The target is the nicotinamide-nucleotide amidohydrolase PncC from Cloacibacillus: MTGKLDVLAAGVIKNFRDRGLSLSLAESCTGGMISAALTGIPGASDIFWGSAVTYINSAKENILGVSPSTLEKHGAVSEECAREMAEGSRRIYGADIAMSVTGIAGPGGGSDEKPVGTVWFGFSSEKGTEAFCCRFDGGRDDIRRRTTERVLSCLIEKCAAAEGRGGVLK

The starting binder is a nanobody, numbered sequentially along its chain: QVQLVESGGGLVQPGGSLRLSCAASRSLSDFKYMGWYRQAPGKERESVASHWSGHGSFYADSVKGRFTISRDNAKNTVYLQMNSLKPEDTAVYYCTTRLRGSLVLSWGQGTQVTVSS

The site on the target combines helical residues, including Lys14, Arg17 to Arg19, Ser45, Asp46 and Tyr93, with loop residues Gly20 to Ser22, Trp49, Gly94 to Asp96 and Ser125 to Lys127. The nanobody meets it with all three CDR loops and part of its framework. Every structure and outcome here is computed, and none is measured. Each variant is compared with the best design so far, which we call the template.

We begin with L103N. The binder's Leu103, in CDR3, rests against the target's Leu21 and Lys127. All told, this variant is predicted to bind far more weakly, and no reliable complex emerges. Leucine can cover both Leu21 and the hydrocarbon stem of the lysine, which a short, polar asparagine probably cannot do.

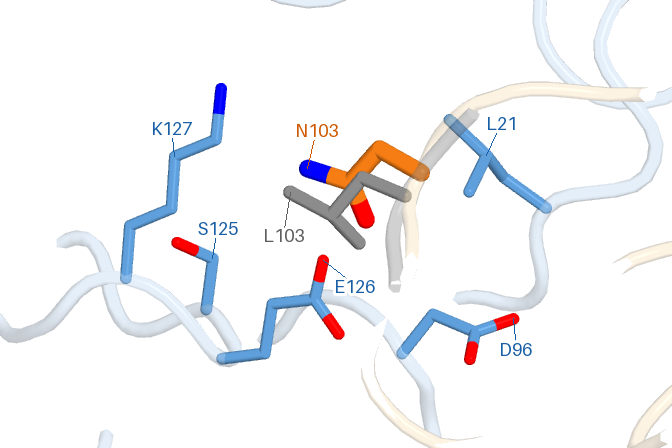
L103N near the target's Leu21 and Lys127, with the old side chain gray, the new one orange and target residues blue. The close-ups each come from a single predicted structure, whose polar contacts are dashed; the discussion ignores those that don't recur across predictions.

Next come F58Y and G101S together. In CDR2, Phe58 lies against the target's Ser45, Asp46 and Trp49, while Gly101 in CDR3 grazes Glu126. The binder is expected to engage about as before, so the template stays. Tyr58 only brushes its three neighbors, Ser101 still grazes Glu126, and the binder's Trp52 gains a hydrogen bond to the target's Asp96. Small losses and gains may cancel.

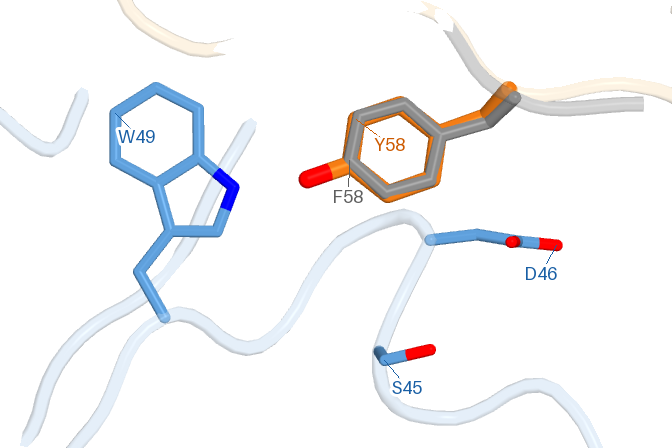
F58Y beside the target's Ser45, Asp46 and Trp49.

Now we pair H55E with R98T. His55 in CDR2 leans on the target's Trp49. Arg98 in CDR3 hydrogen-bonds to the backbone of Gly20, contacts Leu21 and forms a salt bridge with Asp96. The predicted change in binding is a large decrease, with no dependable pose. Threonine lacks arginine's reach and charge, and glutamate may be a poor partner for a tryptophan ring, so either substitution could be responsible.

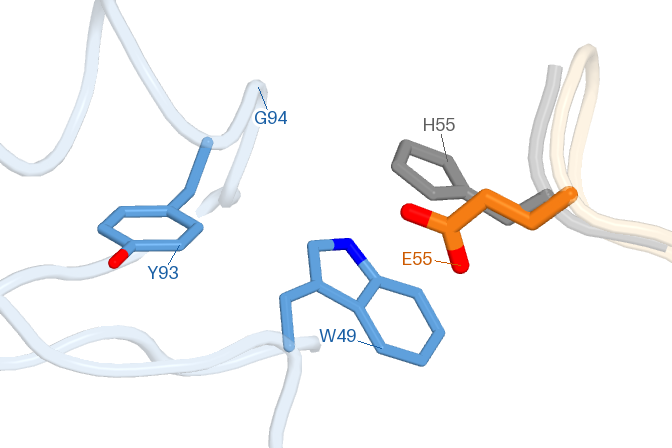
H55E, laid onto the earlier design's pose, near the target's Trp49, Tyr93 and Gly94.

R100Y replaces a CDR3 arginine that has no lasting contact with the target. The computed verdict is improved binding, and this variant becomes the template. Tyr100 makes only glancing contact with the target's Glu126, too little to explain the gain. An effect on the loop's shape is possible.

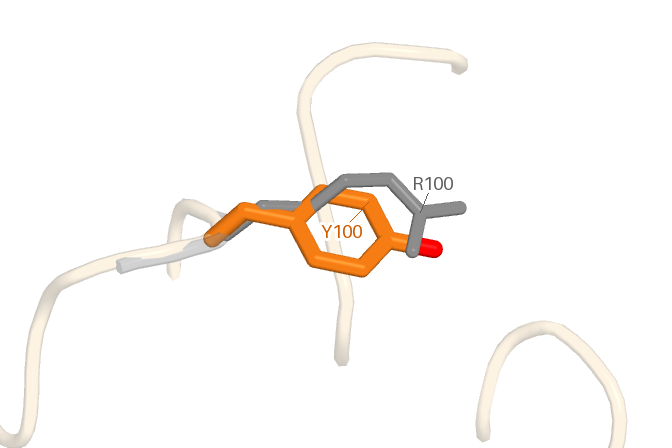
R100Y, with no target residue close enough to draw.

Further along CDR3 we try V104T, where the template's valine sits against the target's Glu163. The modelled association is about as strong as the template's, and we keep the template. Thr104 holds no persistent contact, which suggests that the valine's contribution is small.

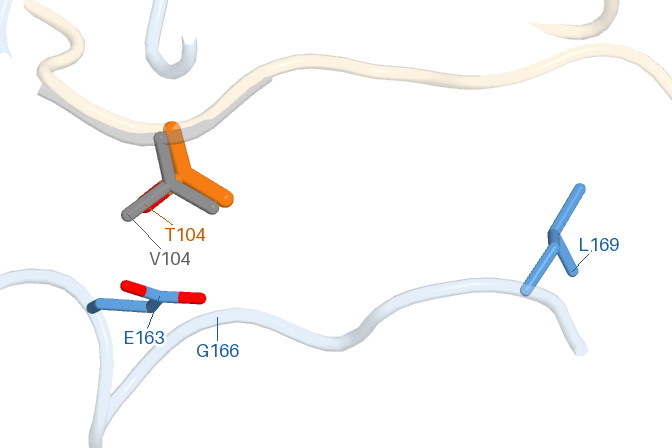
V104T with the target's Glu163, Gly166 and Leu169.

G101P and L105F both fall in CDR3. In this template, Gly101 makes a backbone hydrogen bond to the target's Glu126, and Leu105 lies against Arg19. If the binder takes both substitutions, the complex is predicted to form far less readily. No convincing pose is found. Proline restricts the backbone and removes its amide hydrogen, while phenylalanine may crowd Arg19, and we cannot separate the two effects.

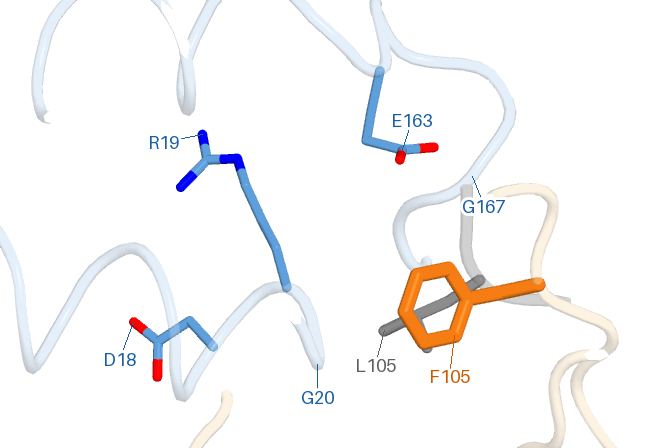
L105F near the target's Asp18, Arg19 and Gly20.

We then combine G101D with L103Y, changing the glycine bonded to the target's Glu126 and the leucine resting on Leu21 and Lys127. Overall, the predicted binding is much weaker, and the placement of the binder becomes uncertain. Aspartate could be repelled by Glu126, and tyrosine could be too bulky for the leucine's place. Either or both may matter.

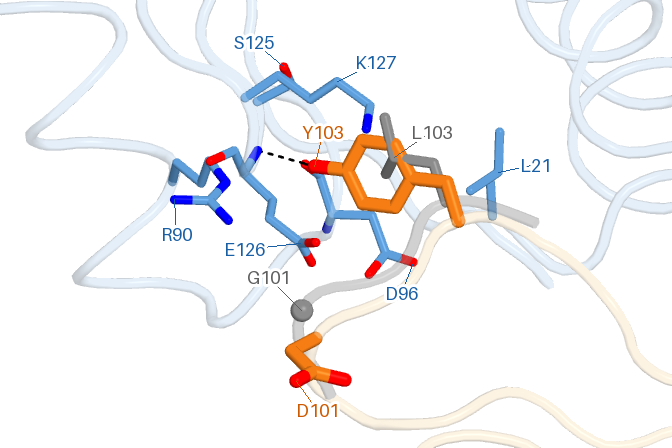
L103Y and G101D near the target's Leu21, Glu126 and Lys127.

M34V takes us to CDR1, where Met34 has no sustained contact with the target. The binder is expected to bind much as it did, and the template stands. Val34 makes no regular contact either. This position usually points into a nanobody's core, where another hydrophobic residue may serve.

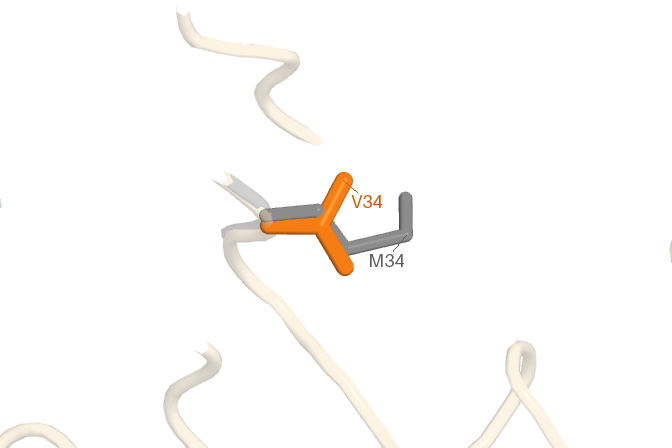
M34V, with no target residue within drawing range.

The next variant carries Y59S and S102H. Tyr59 in CDR2 makes no steady contact, while Ser102 in CDR3 has a backbone hydrogen bond to the target's Glu126. The calculation shows essentially no change in binding, so neither is adopted. Ser59 remains uninvolved and His102 keeps the bond. Because the main chain supplies that bond, the side chain may have some freedom.

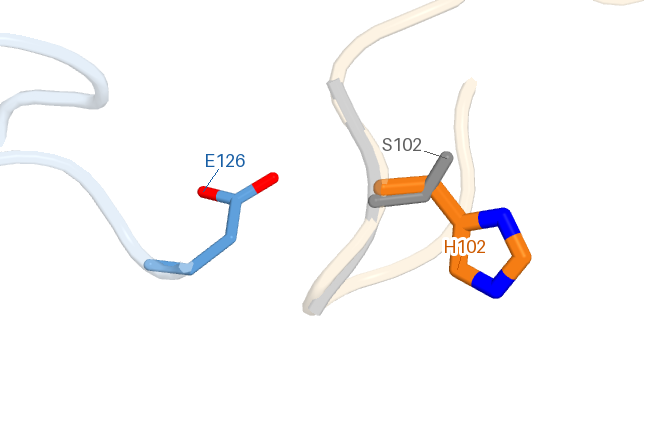
S102H beside the target's Glu126.

W52I and H55Y alter CDR2. Trp52 spreads over the target's Gly20, Leu21, Ser22 and Trp49, and His55 also touches Trp49. The predicted verdict is sharply reduced binding, without a trustworthy complex. Isoleucine cannot match tryptophan's broad, flat surface, which makes it a plausible cause, although the larger ring at position 55 may also contribute.

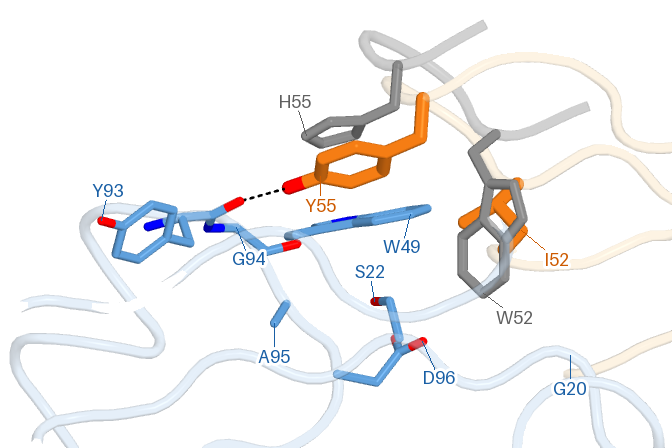
H55Y and W52I near the target's Gly20, Ser22 and Trp49.

With L103D we return to the binder's leucine that covers the target's Leu21 and Lys127. The modelled association is far weaker than the template's, and no pose is well supported. One might expect aspartate to pair with Lys127, but it also puts a charge against Leu21. Taken with asparagine, it suggests that this spot needs nonpolar surface more than charge pairing.

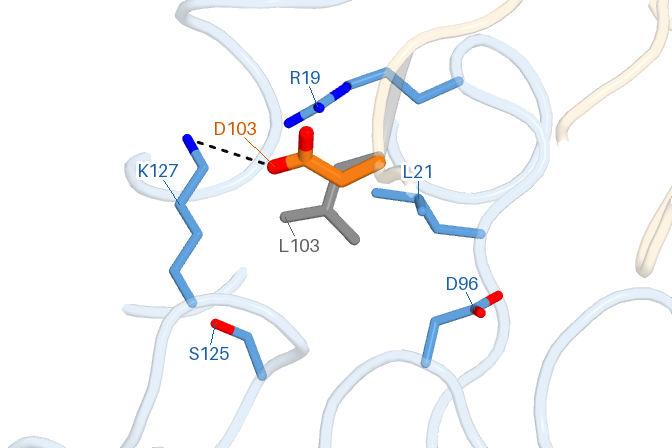
L103D near the target's Leu21, Asp96 and Lys127.

Now F58R comes together with V104T. In the template, Phe58 contacts the target's Ser45 and Asp46, and Val104 contacts Glu163. With these substitutions the complex is predicted to form more readily, and both enter the template. Arg58 hydrogen-bonds to the backbone of Ser45 and lies against Asp46 and Trp49. Thr104 skims Glu163, Gly164 and Gly166, while the binder's Tyr37 loses its hydrogen bond to the backbone of the target's Asp18. Since V104T alone makes little difference on the same template, Arg58 probably supplies the gain. Its long side chain can pack while donating a hydrogen bond, and its charge should suit Asp46.

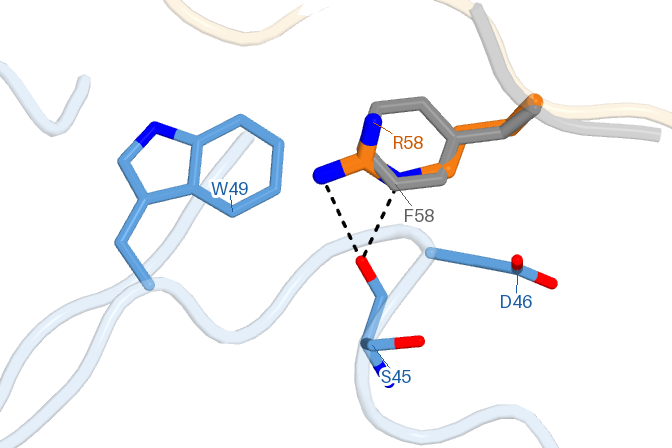
F58R beside the target's Ser45, Asp46 and Trp49.

Y33R changes a CDR1 tyrosine that sits on the target's Gly20. On balance, this variant is predicted to bind more strongly, and it becomes the template. Arg33 sits on the same glycine, so the contacts leave the gain unexplained. A positive charge might suit a site containing Asp18 and Asp96, but Arg33 shows no salt bridge.

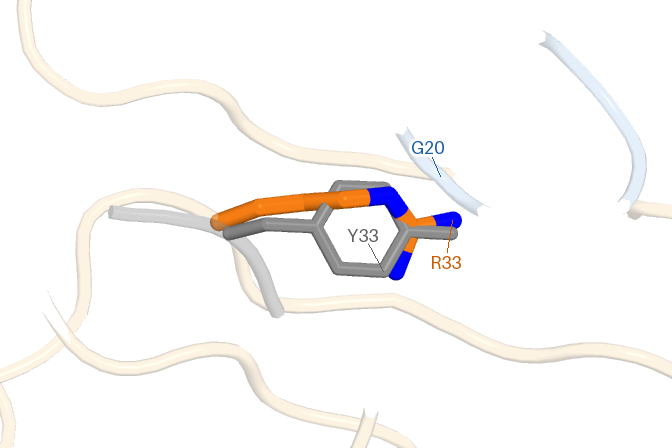
Y33R beside the target's Gly20.

We try M34V again, now next to Arg33, with Met34 still making no steady target contact. The binder is expected to engage as before, and methionine stays. Valine again stays out of the interface, so the position appears to tolerate this exchange in both settings.

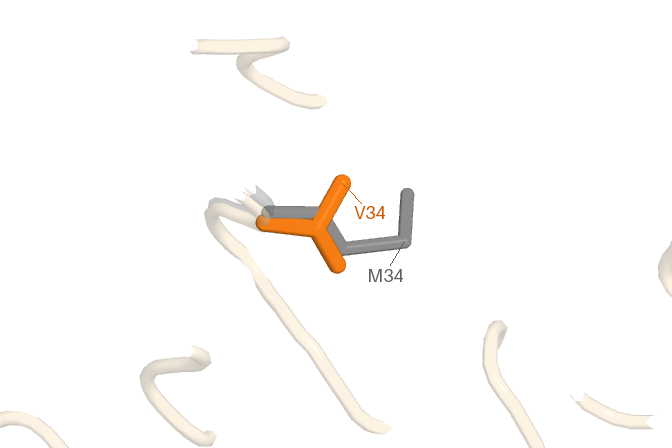
M34V, with no target residue near enough to show.

F31L and G101S follow. Phe31 in CDR1 has no consistent target contact, and Gly101 now only grazes the target's Glu126. Here the computed change is a decrease in binding. Leu31 stays uninvolved and Ser101 still grazes Glu126, so the contacts offer no explanation. G101S appeared earlier in a pair with no net effect, which hints that Phe31 supports the binder's own structure, but that was on another template and neither substitution is tested alone.

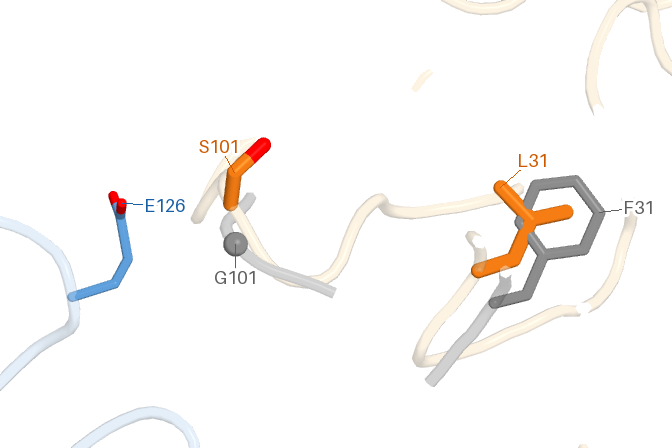
G101S and F31L, with the target's Glu126.

G101A and L103Q change the same lightly touching glycine and the leucine on the target's Leu21 and Lys127. The modelled verdict is reduced binding, and the template is kept. Ala101 grazes Glu126. Gln103 lies against Leu21 and Glu126 and hydrogen-bonds to Ser125, but no longer packs on Lys127. Glutamine's longer chain may preserve some packing that asparagine and aspartate cannot, with the new bond failing to replace the rest. Alanine could also share in the loss.

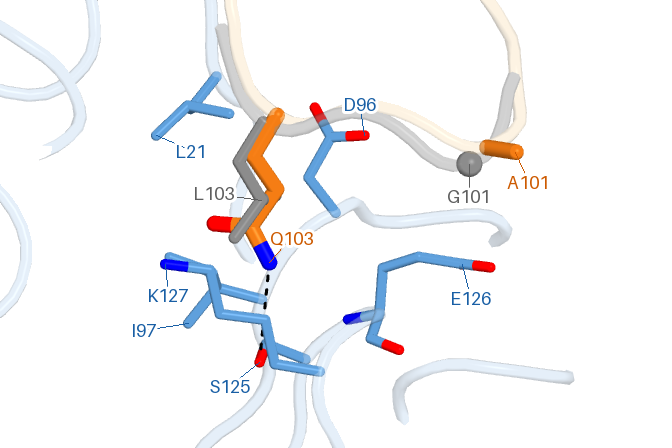
L103Q and G101A near the target's Leu21, Ser125, Glu126 and Lys127.

The best design overall carries Y33R, F58R, R100Y and V104T. It has a confidently modelled interface and is predicted to bind far better than the starting nanobody.

Its sequence is: QVQLVESGGGLVQPGGSLRLSCAASRSLSDFKRMGWYRQAPGKERESVASHWSGHGSRYADSVKGRFTISRDNAKNTVYLQMNSLKPEDTAVYYCTTRLYGSLTLSWGQGTQVTVSS

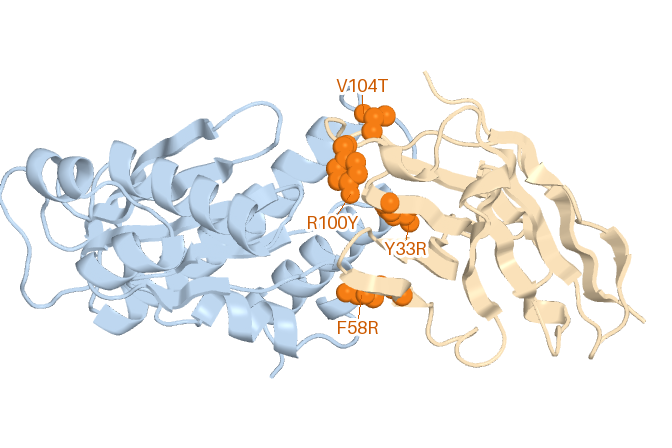
The final complex, with the target pale blue, the binder pale orange and side chains that differ from the start as orange spheres.

So what does this target want? The predictions favor nonpolar cover around its Leu21, supplied by the binder's Leu103 and the broad ring of Trp52, with His55 against the target's Trp49 and Leu105 against Arg19. They favor positive side chains facing the target's aspartates: Lys32 and Arg98 form salt bridges with Asp96, and Arg58 lies by Asp46 while bonding to the backbone of Ser45. From the framework, Tyr37 bonds to the backbone of the target's Arg17 and Gly20, and Glu44 pairs with Lys14, though neither is varied here. Arg33 and Tyr100 are favored for reasons the contacts do not reveal, while positions 34, 59, 102 and 104 tolerate the substitutions tried.

The clearest thing to avoid is a short polar or acidic residue at position 103. The predictions also argue for keeping Phe31, Trp52, His55, Arg98 and Leu105, and against proline or aspartate at position 101, although that evidence comes entirely from paired substitutions.